User: An arginine on a helix of Glutaredoxin 3, from a Planctomycetota bacterium, sits amid hydrogen bonds from a nanobody. How does the nanobody meet it and its neighbours?

Target: MTTKPKVTVYRTAYCPFCIQAVRFLRELGVEFEEVSLDDHPDRRAFTSSILPGHTTVPLVVVGDRPLGGLDDLHALHRRGALLSALSG

Starting nanobody: EVQLVESGGGLVQPGGSLRLSCTTSTSLSSDVTDGWYRQAPGKQRELVASISHYGIIIYADSMKGRFTISRDNARNTVFLEMNNLTTEDTAVYYCNADSGGGPDYYEEYWGQGTQVTVSS

Expert: All structures and binding effects here are computed predictions, not measurements. Numbering runs sequentially along each chain, not by an antibody scheme.

That arginine, target R79, hydrogen bonds with binder T33, D34, S50 and N96. Target R78 pairs with binder D98 and lies against binder Y106. The site also offers acidic D71 and D72 and nonpolar L51, L67 and L76.

User: What does G35A+Y54K do to the nanobody?

Expert: Predicted affinity is lower, so the start remains the current lead. In CDR1, G35 grazes target R79. In CDR2, Y54 rests against target L51, H54 and D72 and hydrogen bonds to that histidine. Losing the ring may matter, but the variant's placement is uncertain and neither change is isolated.

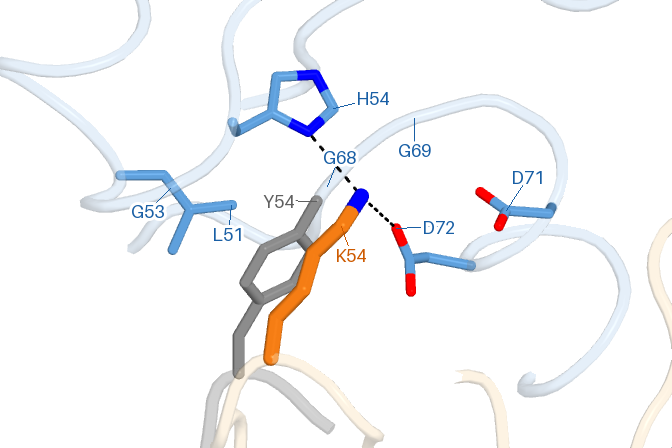
Y54K, with the old side chain gray, the new one orange and target residues, including L51, H54 and D72, blue. The close-ups each come from a single predicted structure, whose polar contacts are dashed; only those that persist from model to model count as bonds in the text.

User: And T33D?

Expert: It is predicted to bind better and becomes the current lead. The contacts do not explain why: this CDR1 position loses its hydrogen bonds to target R79 and puts a negative charge near target D72.

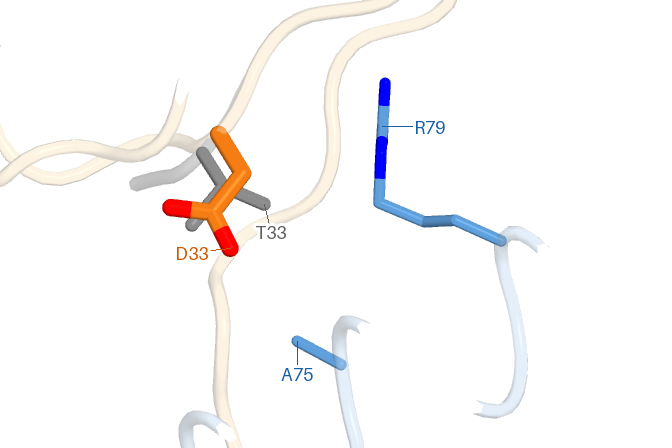
T33D beside target A75 and R79.

User: What about H53Y?

Expert: This is predicted to destabilize the complex greatly, so H53 stays. The CDR2 histidine only brushes target D72. A larger, neutral ring may fit poorly beside that acid, but there is no reliable pose to confirm it.

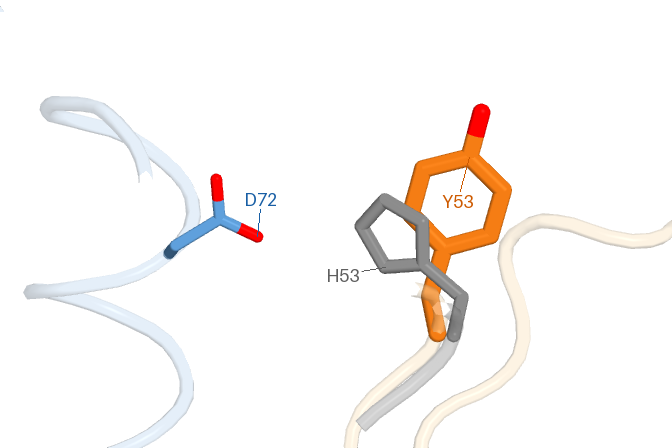
H53Y laid onto the earlier design's pose, near target D72.

User: How does D34G+G101D fare?

Expert: It is predicted to bind worse and is dropped. CDR1 position 34 keeps its backbone hydrogen bond to target R79. CDR3 position 101 loses its backbone bond to target R78 and brings a carboxylate near target D71, so repulsion is a plausible cost.

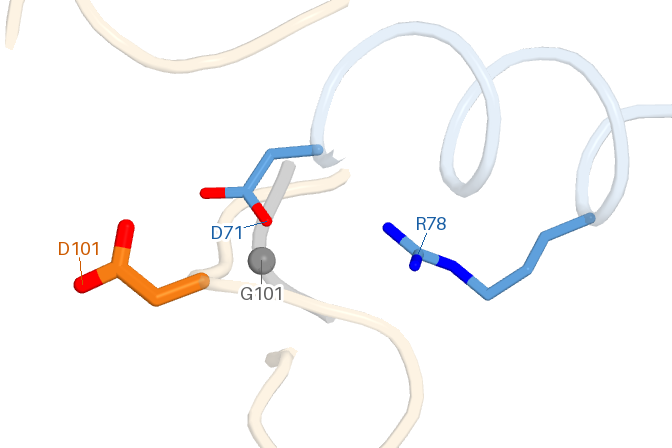
G101D with target D71 and R78.

User: And D33E+Y106S?

Expert: Predicted affinity is far lower, and neither is kept. Glutamate lengthens the acid near target D72, while serine removes the CDR3 ring lying against target R78. Either could hurt, but the variant cannot be placed with confidence.

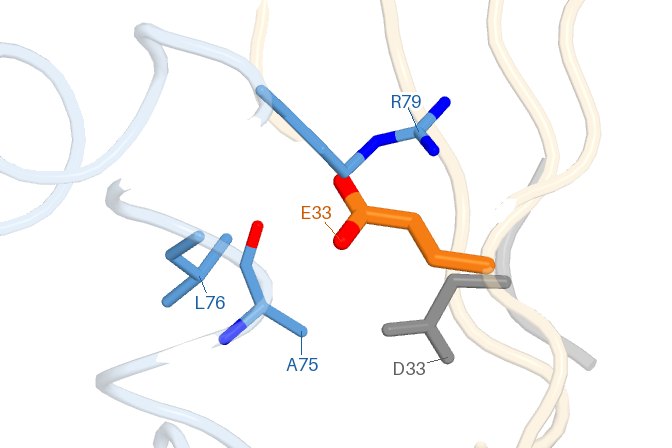
D33E laid onto the earlier design's pose, with target A75, L76 and R79.

User: What happens with G35Y+G102R?

Expert: The pair is predicted to bind much worse, so both glycines stay. G35 skims target R79, and G102 in CDR3 skims target D71, H74 and R78. Bulky replacements might crowd these spots or distort the loops, though no dependable pose emerges.

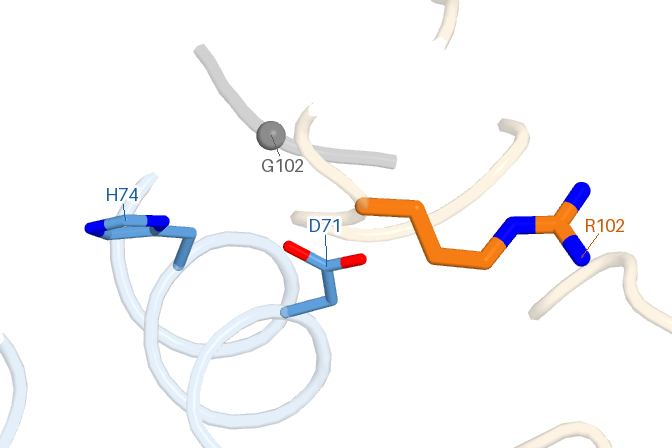
G102R laid onto the earlier design's pose, near target D71 and H74.

User: What about H53R+D98E+G100I+D104Y?

Expert: Together they are predicted to stabilize the complex, and all enter the current lead. R53 forms salt bridges with target D71 and D72, where histidine hardly reached. In CDR3, E98 preserves the bridge to target R78, and I100 turns a glancing contact with target D71 into packing. Y104, replacing an aspartate with no steady partner, lies against target Q20 and H74 and hydrogen bonds to Q20.

Binder P103 also gains target F17, and the hydrogen bonds around target R79 rearrange. Complementary charge and broader packing probably help, but no single change can take the credit.

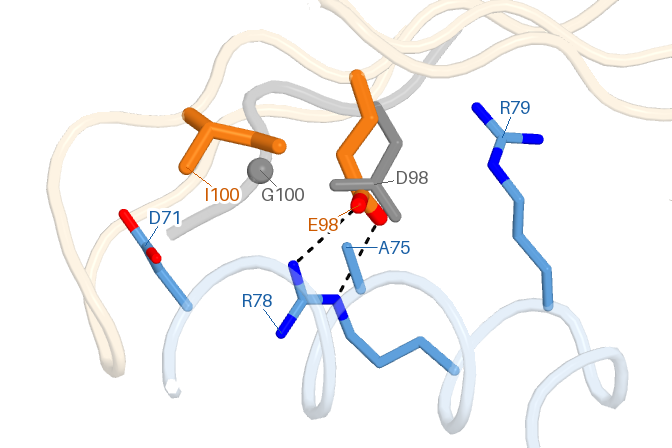
D98E+G100I with target D71, A75, R78 and R79.

User: And D34R+Y104L?

Expert: Predicted affinity is much lower, so the current lead stands. Position 34 remains marginal to target R79. Leucine lacks tyrosine's reach and hydroxyl and loses target Q20 and H74, while binder R53 and P103 let go of target D71. The ring may therefore help seat the surrounding loop.

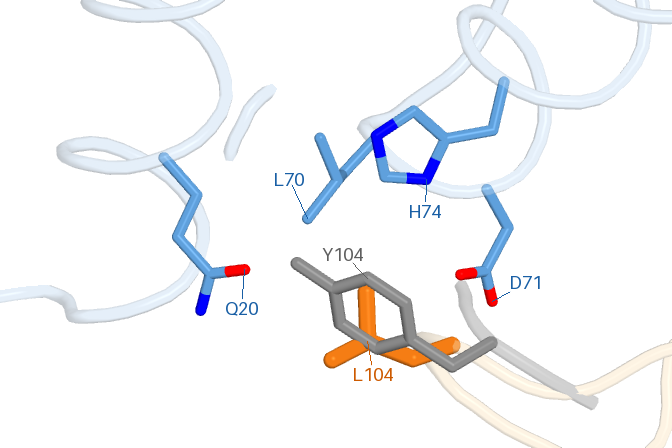
Y104L with target Q20, L70, D71 and H74.

User: What does D34Y+I58Y+G102Q+Y106H do?

Expert: It is predicted to bind far worse and is set aside. In CDR2, I58 covers target A81 and A85, whereas tyrosine keeps only A81, perhaps fitting that nonpolar surface less well. H106 still meets target R78, and positions 34 and 102 stay peripheral. Binder R53 loses its bridge to target D71, and new bridges to target R79 apparently do not compensate.

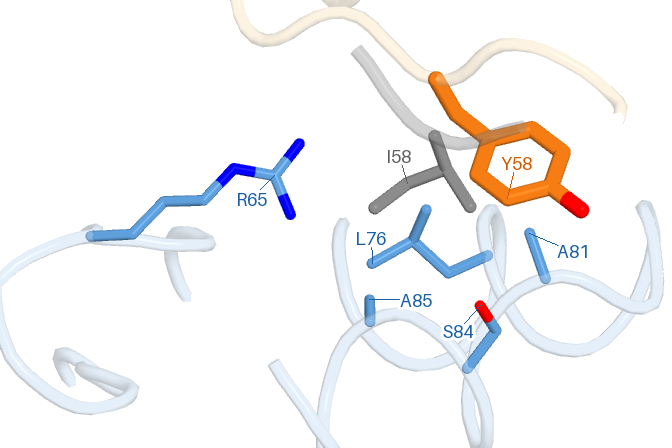
I58Y near target A81, S84 and A85.

User: And Y106N alone?

Expert: This is predicted to destabilize the complex, so tyrosine stays. Its broad face lies against target R78, which the small amide scarcely reaches. The effect seems to spread: binder P103 loses target F17 and L70, and binder R53 loses its bridge to target D71.

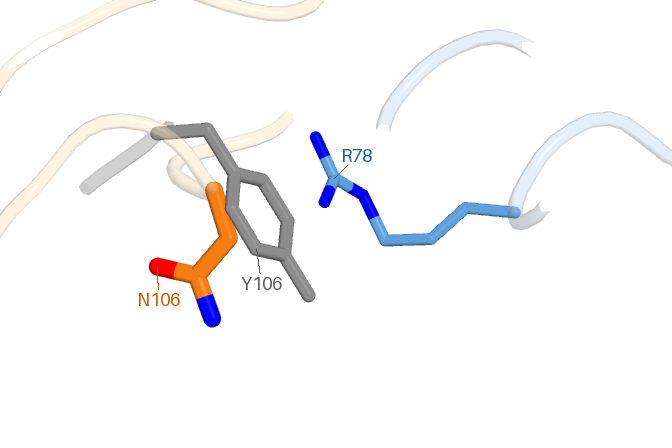
Y106N beside target R78.

User: How about Y54H+I100R+G102S+Y104D?

Expert: Predicted affinity is lower, and none carries forward. The binder's new histidine keeps target L51 and hydrogen bonds to target D72, but loses target H54. R100 bridges to target D71 and D72, yet approaches the like charge of target R78. S102 and D104 have no lasting contacts. Lost aromatic packing may outweigh the added salt bridges.

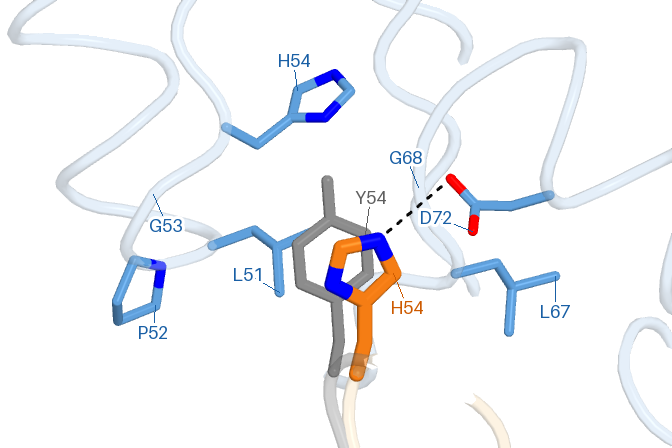
Y54H with target L51, H54, L67 and D72.

User: What comes of D33W+A97W?

Expert: The variant is predicted to bind much worse and is dropped. W33 spreads over target A75, L76 and R79 and hydrogen bonds to target D72, while CDR3 position 97 loses its faint contact with target R79. Binder R53 loses its bridge to target D71, and binder Y54 its packing against target D72. The added bulk may displace CDR2.

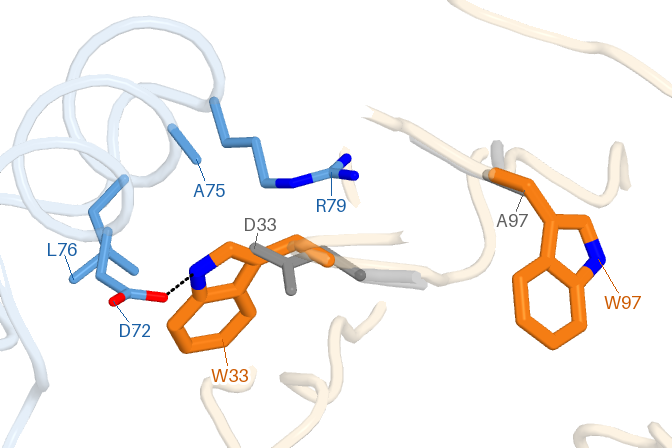
D33W+A97W with target D72, A75, L76 and R79.

User: And D34Y+S52N?

Expert: Predicted affinity is higher, making this the current lead. The contacts offer little explanation. Y34 grazes target R79 as aspartate did, N52 in CDR2 gains only light contact with target L67 and D72, and binder I56 loses its packing against target R65.

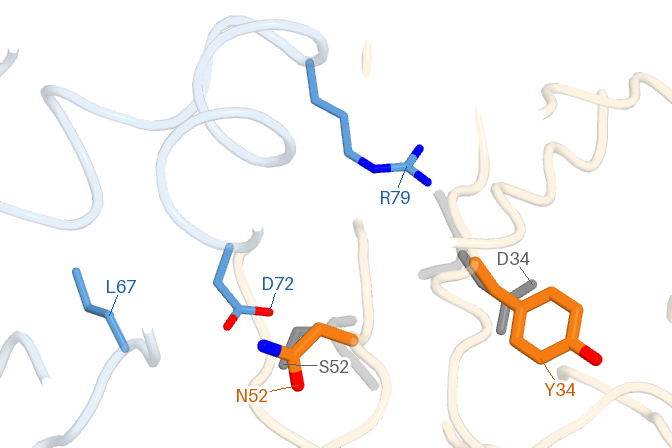
D34Y+S52N with target L67, D72 and R79.

User: What about G35D+R53K+I56T+I57F?

Expert: These are predicted to destabilize the complex severely, and none is kept. D35 gains a salt bridge to target R79, but binder Y37 and N96 lose their hydrogen bonds to it. In CDR2, K53 bridges only to target D71, whereas arginine's wider head also reaches D72. T56 trades packing against target L51 and L67 for a hydrogen bond to the target's P66 backbone, and F57 loses a backbone bond to target R65. The new polar contacts seem a poor exchange.

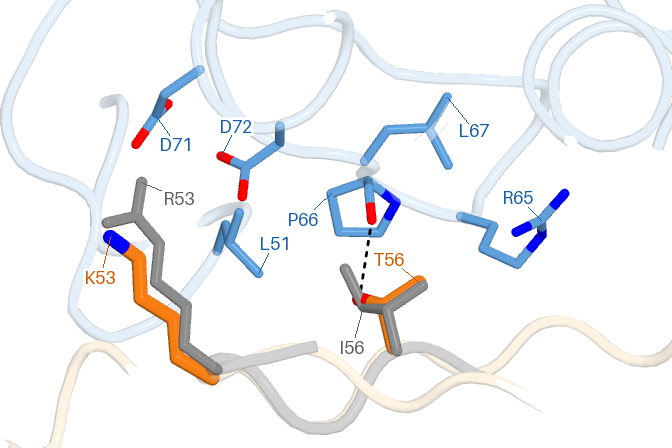
I56T+R53K with target L51, P66, L67, D71 and D72.

User: How does P103L+Y106W compare?

Expert: Its predicted affinity is far lower, leaving the current lead unchanged. L103 still meets target F17 and L70, but loses target D71 and the backbone hydrogen bond to target H74. W106 stays against target R78, while binder Y104 loses its packing against target Q20 and H74. Proline's rigidity may position CDR3, though tryptophan could also disturb it.

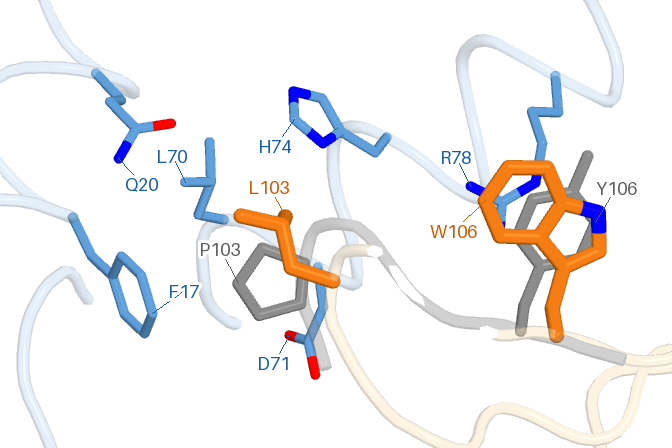
P103L+Y106W with target F17, L70, H74 and R78.

User: And Y34N?

Expert: It is predicted to bind worse, so Y34 stays. Both residues only skim target R79, and the variant even adds contacts from binder L47 and D61 to target A81 and S84, respectively. The preference for tyrosine goes unexplained.

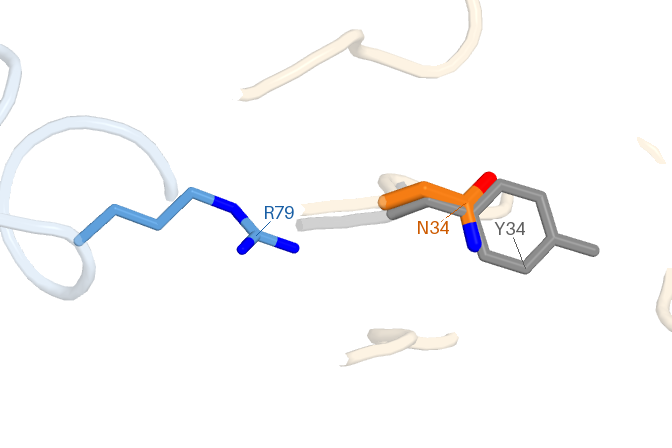
Y34N beside target R79.

User: What does I56L+G101L do?

Expert: The pair is predicted to stabilize the complex and joins the current lead. L56 keeps target L67 and exchanges target L51 for L76, while binder I58 gains packing against target A81. Leucine's branching may suit this nonpolar patch. L101, like the glycine before it, has no steady contact, but could contribute through loop shape.

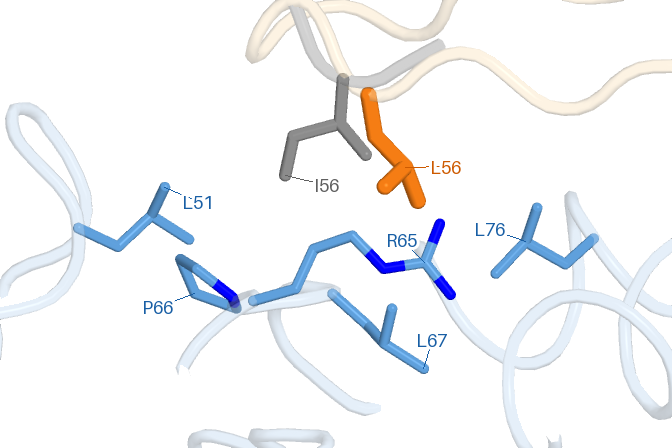
I56L with target L51, L67 and L76.

User: What about G35P?

Expert: Predicted affinity is lower, so glycine stays. Proline presses against target R79, which gains salt bridges with binder D33 and E98 but loses hydrogen bonds with binder Y37 and the D33 backbone. Binder L56 also loses target L76. Glycine may leave the arginine room to settle.

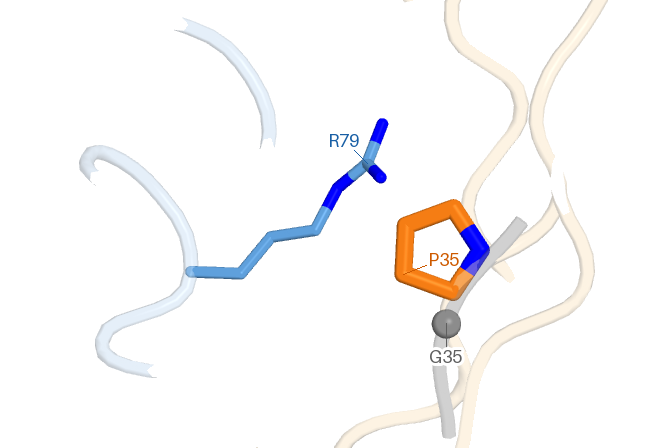
G35P beside target R79.

User: And S50R+I100E?

Expert: This variant is predicted to bind far worse and is dropped. S50 in CDR2 lies at the edge of target R79, and I100 rests against target D71. Both changes could bring like charges together, although the new pose is too uncertain to tell.

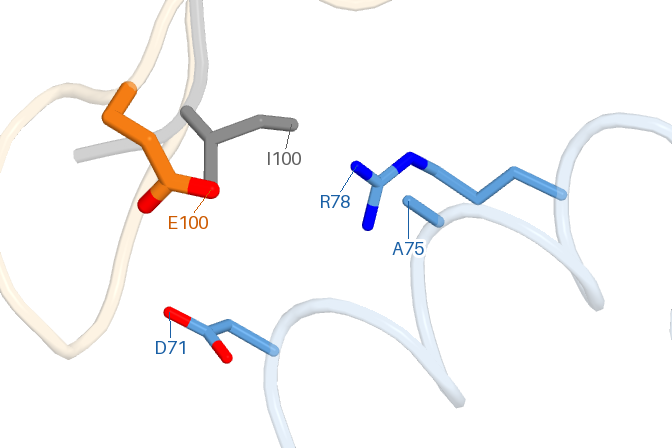
I100E laid onto the earlier design's pose, with target D71, A75 and R78.

User: Which design is best overall?

Expert: The one carrying T33D+D34Y+S52N+H53R+I56L+D98E+G100I+G101L+D104Y. It is predicted to bind far better than the start, with a confidently modelled interface.

Final nanobody: EVQLVESGGGLVQPGGSLRLSCTTSTSLSSDVDYGWYRQAPGKQRELVASINRYGLIIYADSMKGRFTISRDNARNTVFLEMNNLTTEDTAVYYCNAESILGPYYYEEYWGQGTQVTVSS

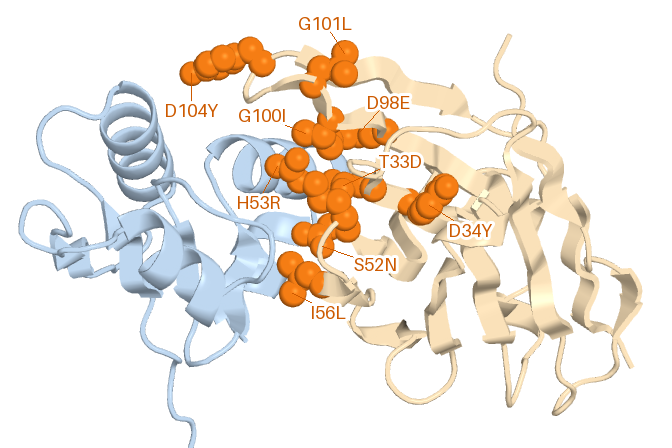
The whole final complex, with the target pale blue, the binder pale orange and side chains that differ from the start as orange spheres.

User: What does this target want from a binder?

Expert: The predictions favor matching its charges, with binder R53 spanning target D71 and D72 and an acid at binder 98 facing target R78. Target R79 is held by hydrogen bonds from binder Y37, N96 and the D33 backbone, with a small G35 alongside.

Around that centre, they favor aliphatic binder L56 and I58 over target L67, L76, A81 and A85, binder I100 against target D71, and binder P103 against target F17 and L70. Tyrosines suit binder 54, against target L51 and H54; 104, against target Q20 and H74; and 106, against target R78. Binder D33 and Y34 are preferred for reasons the contacts leave unclear.

The predictions argue against enlarging binder 35, shrinking those tyrosines, placing acids at binder 100 or 101, or gaining salt bridges to target R79 at the expense of its hydrogen bonds. Most of these preferences are inferred from combined changes, so individual contributions remain uncertain.